Student: The target is a bacterial PqqD family protein: MKKSEVEKSKINLLDLIPVRNIKWEKKEDGLIILFKPKFEHAFFKKYVLPRLKKPYYKIKLDHVGSFTWELCDGSLRVKEVAKNLKDKFGEDVEPLYDRLALFLKSLEKTHLIFYKRQNK

The starting nanobody, numbered sequentially along its chain, is: QLQLQESGPGLVKPSETLSLTCTVSGGSIDLNIDIWGWIRQPPGKGLEWIGHIFGGGTTNYNPSLENRVTISVDTSKNQFSLKLSSVTAADTAVYYCARTSLKEPFADHRGQGTLVTVSS

Computed backbone of the complex, before any changes:
Amino acid sequence: MKKSEVEKSKINLLDLIPVRNIKWEKKEDGLIILFKPKFEHAFFKKYVLPRLKKPYYKIKLDHVGSFTWELCDGSLRVKEVAKNLKDKFGEDVEPLYDRLALFLKSLEKTHLIFYKRQNK
Amino acid sequence: QLQLQESGPGLVKPSETLSLTCTVSGGSIDLNIDIWGWIRQPPGKGLEWIGHIFGGGTTNYNPSLENRVTISVDTSKNQFSLKLSSVTAADTAVYYCARTSLKEPFADHRGQGTLVTVSS
């Protein structure tokens, strides 16, 4: 009787909850601009970044990226984000899970999002 | 306009390292807003993402390959590269370099592709 319980204990991407972790704005056209700091290393972030005239890169997302970013508010699991993307854009986002997984992993690895676990 | 061109040996012996270079012209490699990566298509199979580099040097690799893959960039030559170690016949494929933008996570641009055969 332990076969399905072992499988249920695994953590996978679809059950994680993405949360935005940087400054961002929504523009008049409905698209999102991310303000990504130019340096991530603590030394450069502390001593170099404050001395720059433009301490960040502005990254304007298209409407698919913007839609995805807005859903990363800490209220949805990745599988629910995927469902919303499919419902909104249909075949235009396929192969959906592969593309979404790589996008979210890229954001998480560069600290633009983090994942939280579901509530205790 | 942006052009991506793969180069490297077309034949690699089993257990050795597959090494490819992507030369970018008509634009510059910008790791802060663009995602630069490698995909492959084994004979008779679909496209498979290998990995990419983003965020000032952060890499994301396909989990099935990640212990064998290294992607790096040389901005002075406007090139990025793939190294895939310990190859077998299963690594025979057409290899493409690709550019995707964080701005447009569900759109991509790729090179012409180069066949790499793993054979004794």

Tutor: All structures and outcomes here are predicted, and none is measured.

Student: What does K103E/D108E do in the binder's CDR3?

Tutor: It is expected to enhance affinity, and becomes the parent sequence. The starting design has no reliable binding pose. Now Glu103 lies against target Ile59 and Lys60, its backbone hydrogen-bonded to that of target Asp62, while Glu108 grazes target Arg99. Removing a positive charge near Lys60 may help, but neither mutation is tested alone.

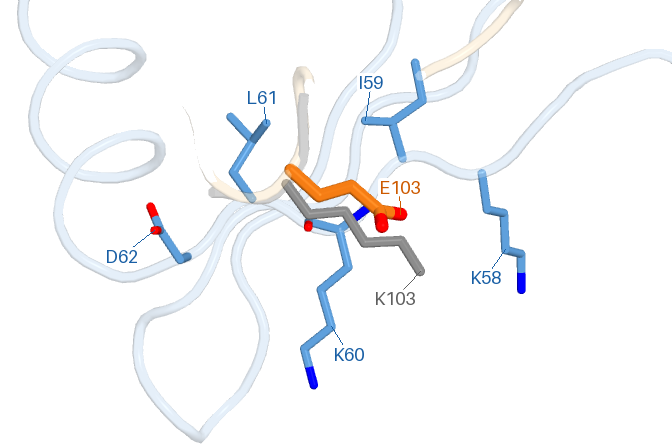
K103E beside target Ile59, Lys60 and Asp62, with the old side chain gray, the new one orange and target residues blue. Each close-up shows one of several predicted models, with close polar atoms joined by dashes; a bond that most other predictions lack is treated as absent in the text.

Student: What about F106M?

Tutor: Predicted affinity falls sharply. Binder Phe106 nestles among target Val64, Val93, Arg99 and Leu100, and its backbone hydrogen-bonds to Arg99. With methionine, the binder cannot be placed reliably, suggesting that this largely hydrophobic pocket prefers a broad, rigid ring to a flexible chain.

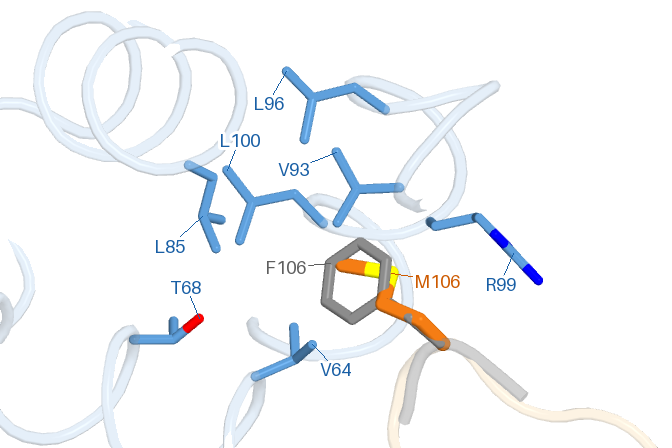
F106M among target Val64, Val93, Arg99 and Leu100.

Student: And H52F/P105W?

Tutor: This variant is expected to be a much weaker binder. In the parent sequence, His52 contacts target Leu102, and Pro105 fits against target Gly65 and Phe103. No convincing pose remains. Tryptophan may be too bulky for proline's place, though losing the polar histidine could also matter.

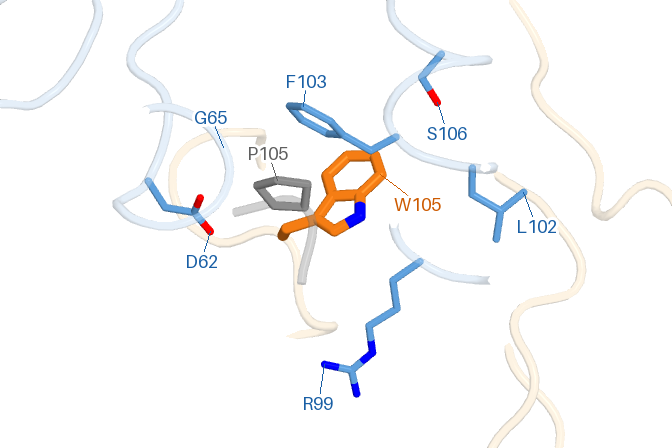
P105W near target Gly65 and Phe103.

Student: How does I35T/E103D fare?

Tutor: It is expected to reduce affinity greatly, and the pose becomes uncertain. Ile35 in CDR1 only brushes target Leu102 and Ser106, whereas Glu103 runs along the target strand at Ile59 and Lys60. Aspartate keeps the charge but may be too short to pack there; threonine may share the blame.

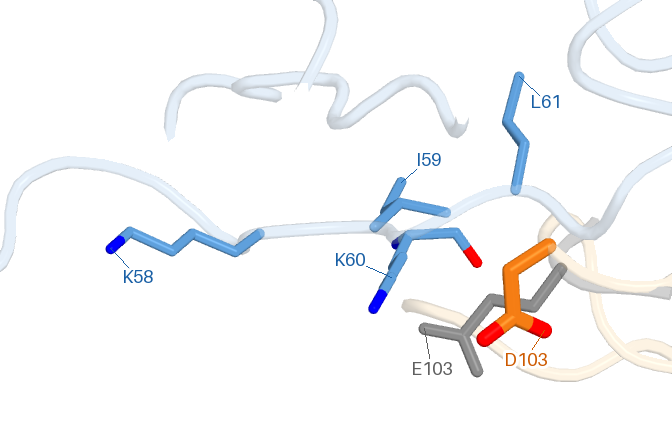
E103D beside target Ile59 and Lys60.

Student: What happens with I35V/N60E?

Tutor: Predicted affinity rises, and both mutations carry forward. In CDR2, Asn60 simply rests against target Lys105, while Glu60 forms a salt bridge with it. Val35 sits more firmly on target Leu102 than isoleucine does. Either could contribute. Elsewhere, binder Phe54 gains contact with target Lys105, and binder Leu102 with target Leu107. On the other hand, binder Asn32 loses its packing on target Tyr57, Thr59 loses a backbone hydrogen bond to target Lys109, and Glu104 nears the similarly charged target Asp62.

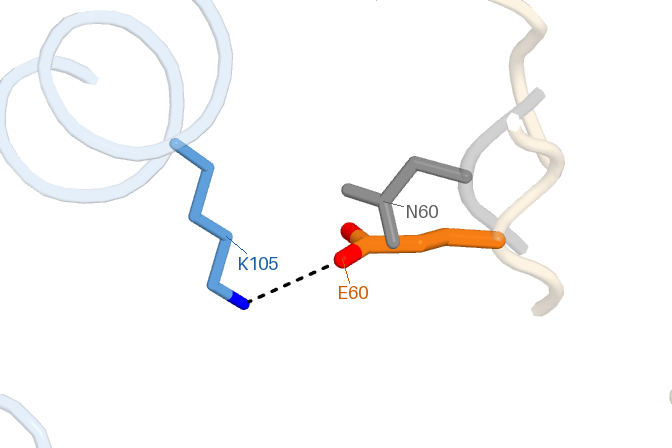
N60E beside target Lys105.

Student: And E60D at that same position?

Tutor: Predicted affinity is essentially unchanged, so the parent sequence keeps Glu60. Aspartate also forms the salt bridge with target Lys105, suggesting that charge matters more than length here. Binder Asn32 regains target Tyr57, while the newly gained contacts of binder Phe54 and Leu102 lapse.

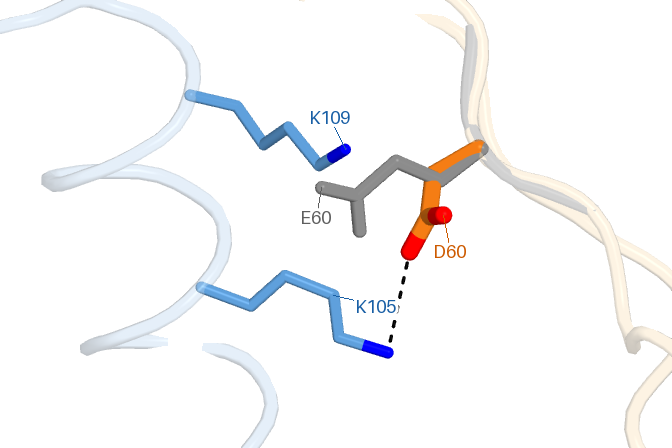
E60D with target Lys105 and Lys109.

Student: What does H52E/F54E do?

Tutor: A much weaker binder is expected, with no dependable pose. His52 normally meets target Leu102, and Phe54 spreads across target Lys105, Ser106 and Lys109. Lysines might seem to invite glutamate, but their long hydrocarbon stems also offer packing surface, which rings probably cover better.

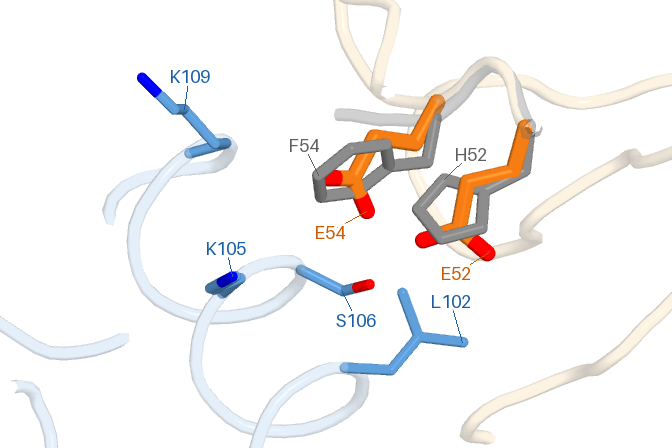
H52E/F54E with target Leu102, Lys105, Ser106 and Lys109.

Student: How about G55A/E103L?

Tutor: Predicted affinity drops steeply, and the binder has no clear placement. Gly55 lightly touches target Lys109 and Thr110, and alanine could strain a turn suited to glycine. Leucine, meanwhile, removes Glu103's negative charge beside target Lys60. The two effects cannot be separated.

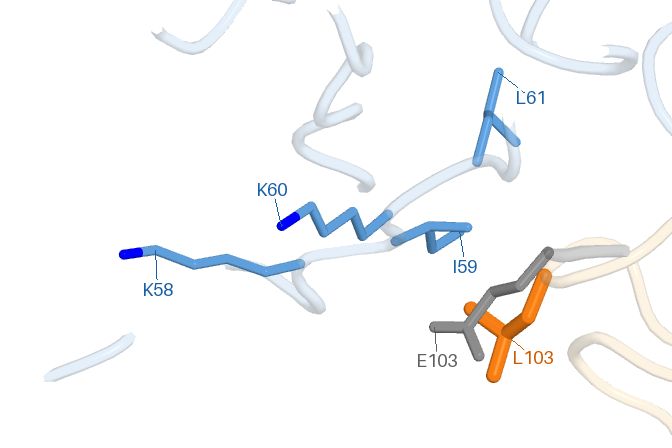
E103L beside target Ile59 and Lys60.

Student: And E60D/E104D?

Tutor: The pair is expected to reduce affinity severely, leaving no trustworthy pose. In the parent sequence, Glu60 pairs with target Lys105 and Glu104 leans on target Asp62. Since E60D alone is neutral, suspicion falls on E104D or the combination. A shorter side chain might hold its charge awkwardly close to Asp62.

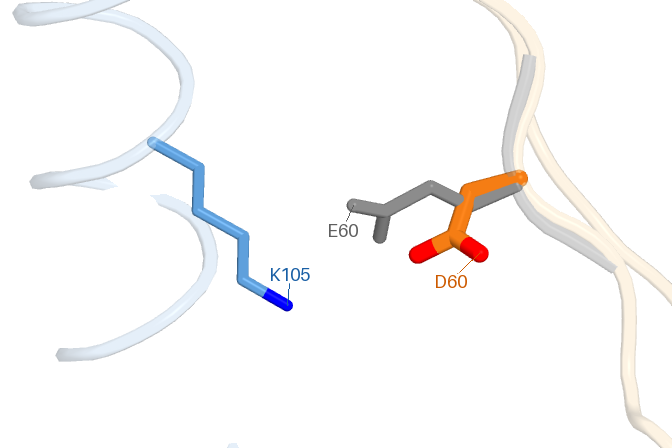
E60D near target Lys105.

Student: What comes of N32L in CDR1?

Tutor: It is expected to be a stronger binder, and Leu32 joins the parent sequence. Asn32 skims target Lys36 and Thr110, and leucine skims only Thr110, so the contacts do not explain the gain.

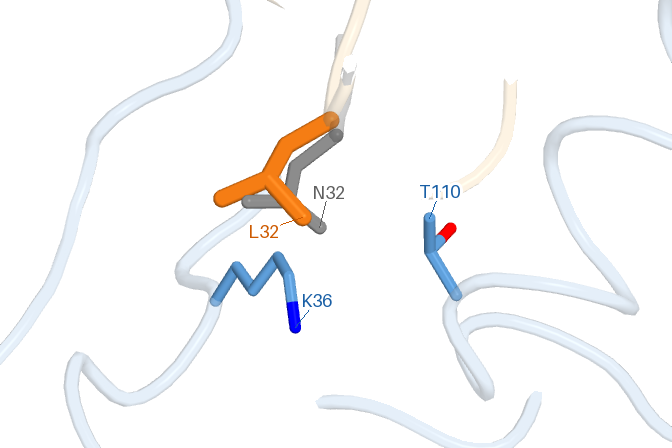
N32L with target Lys36 and Thr110.

Student: What about T58S/A107S?

Tutor: Predicted affinity rises, and both are kept. Ser58 grazes target Lys109 just as threonine does, while Ser107 gives up alanine's faint contact with target Arg99. The benefit may be indirect: binder Leu32 now packs against target Tyr57, Phe54 reaches target Leu102, and the close approach of like charges between Glu104 and target Asp62 disappears.

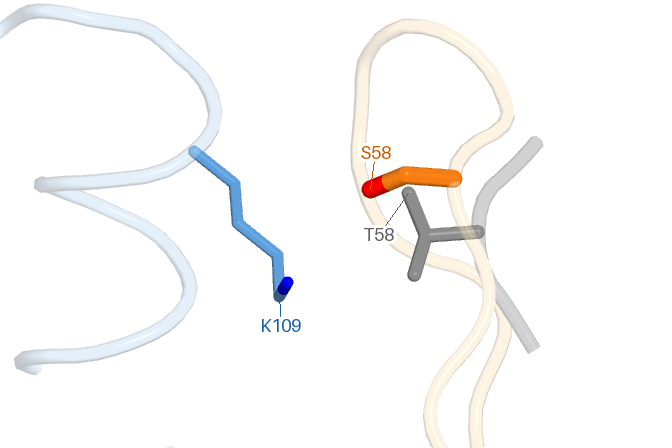
T58S near target Lys109.

Student: How does L102F/P105N in CDR3 compare?

Tutor: It is expected to reduce affinity greatly. Binder Leu102 contacts target Ile59, Phe103 and Leu107; phenylalanine keeps only Phe103 of these, though it adds a backbone hydrogen bond with target Asp62. Asn105 loses proline's hold on target Gly65 and Phe103. The pose shifts, and despite new CDR1 contacts, Glu103 loses both its hydrogen bonds, to the backbones of target Lys60 and Asp62. The loop seems to depend on a close hydrophobic fit.

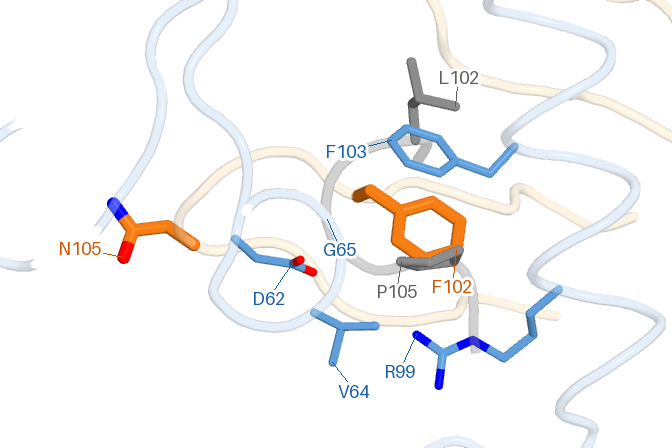
L102F/P105N with target Asp62, Gly65 and Phe103.

Student: And I33A?

Tutor: Predicted affinity falls. Binder Ile33 rests on target Ile59, whereas alanine makes no lasting contact, presumably because a lone methyl group cannot reach that hydrophobic side chain.

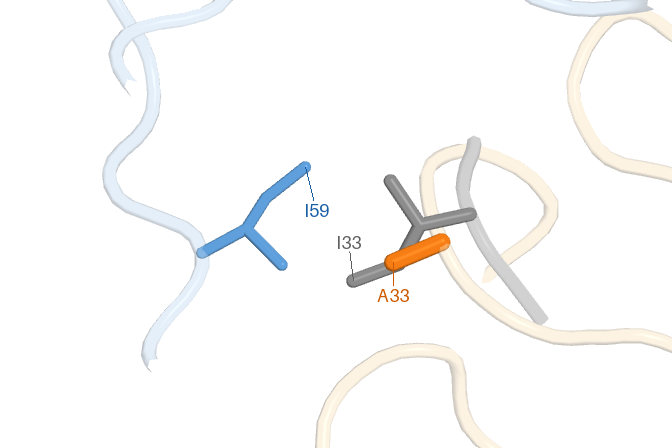
I33A beside target Ile59.

Student: What does E103Q/P105H do?

Tutor: This is expected to be a far weaker binder. The pose moves: Gln103 leaves target Ile59 and Lys60 for Leu61 and Asp62, and His105 contacts and hydrogen-bonds to target Asp92 instead of sitting on Gly65 and Phe103. Binder Phe54 also loses target Lys109. The new contacts apparently cannot replace the original seating of CDR3.

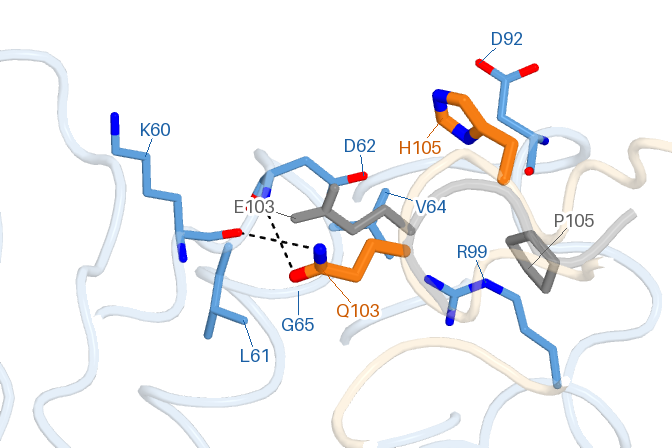
E103Q/P105H with target Lys60, Asp62, Gly65 and Asp92.

Student: How about T100Y/E103R?

Tutor: Predicted affinity falls a long way. Tyr100 packs against target Leu102, which threonine hardly reaches. Arg103 keeps target Ile59 and the backbone bond with Asp62, but trades the Lys60 contacts for a hydrogen bond to the backbone of target Lys58. Binder Leu102 also loses target Ile59. A positive charge near two lysines may be unfavorable, or tyrosine may crowd the loop.

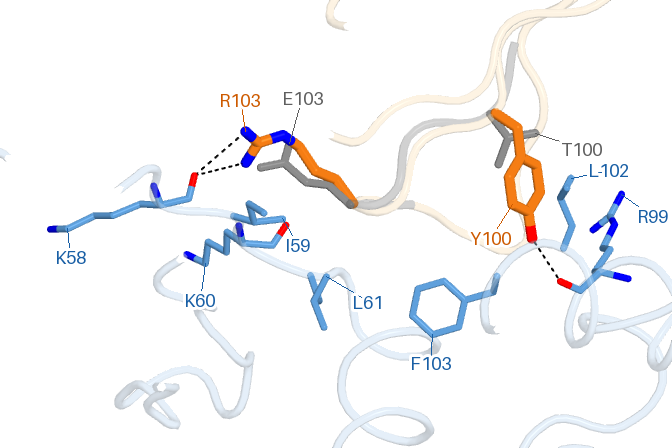
T100Y/E103R with target Lys58, Ile59, Lys60 and Leu102.

Student: And L32N/E104S?

Tutor: It is expected to reduce affinity sharply. Asn32 gives up leucine's packing on target Tyr57 and merely brushes target Lys36, while Ser104 retains only a trace of glutamate's contact with target Asp62. The earlier N32L result suggests that reversing it accounts for part of the loss.

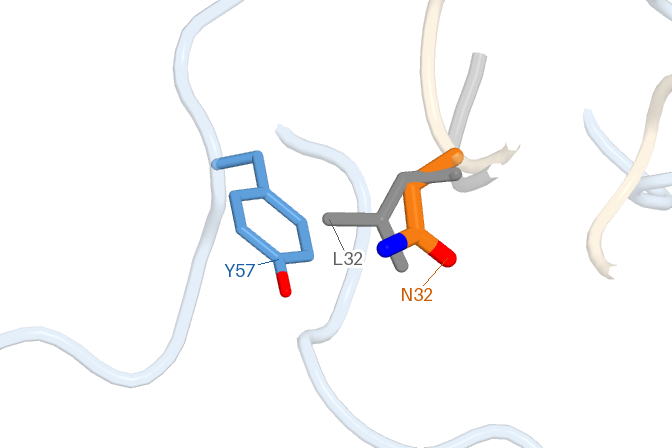
L32N beside target Tyr57.

Student: Which design comes out best overall?

Tutor: The one carrying N32L/I35V/T58S/N60E/K103E/A107S/D108E. It has a confidently modelled interface and is expected to be a far stronger binder than the start.

Its sequence is: QLQLQESGPGLVKPSETLSLTCTVSGGSIDLLIDVWGWIRQPPGKGLEWIGHIFGGGSTEYNPSLENRVTISVDTSKNQFSLKLSSVTAADTAVYYCARTSLEEPFSEHRGQGTLVTVSS

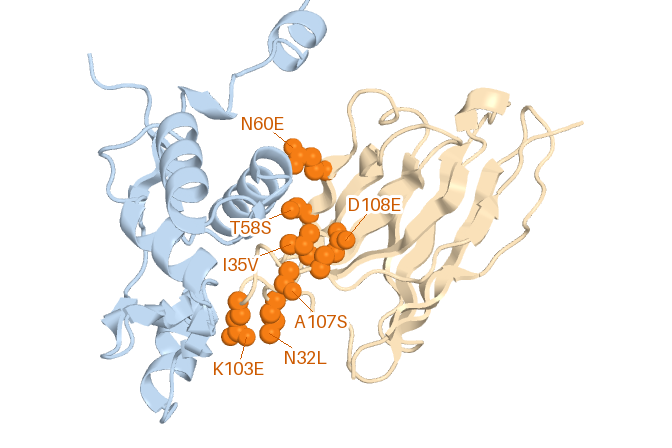
The final complex, with the target pale blue, the binder pale orange and side chains that differ from the start as orange spheres.

Student: So what does this target want from a binder?

Tutor: The predictions favor a closely fitting, hydrophobic CDR3: an aromatic Phe106 among target Val64, Val93, Arg99 and Leu100, a compact Pro105 on target Gly65 and Phe103, and Leu102 spanning target Ile59, Phe103 and Leu107. Between these, they favor Glu103 hydrogen-bonded to the target backbone at Lys60 and Asp62, and Glu104 against Asp62. Binder positions 102 to 105 change only in double mutants, so their individual preferences are less certain.

In CDR2, they favor either acidic residue at position 60 to pair with target Lys105, and the rings of His52 and Phe54 on the same helix. In CDR1, they favor sizeable aliphatic residues, with Leu32 on target Tyr57 and Ile33 on target Ile59.

They argue against trimming binder Ile33, swapping Phe106 for a flexible chain, replacing the CDR2 rings with acids, substituting Pro105, shortening Glu103 or Glu104, or putting a neutral or positive residue at position 103.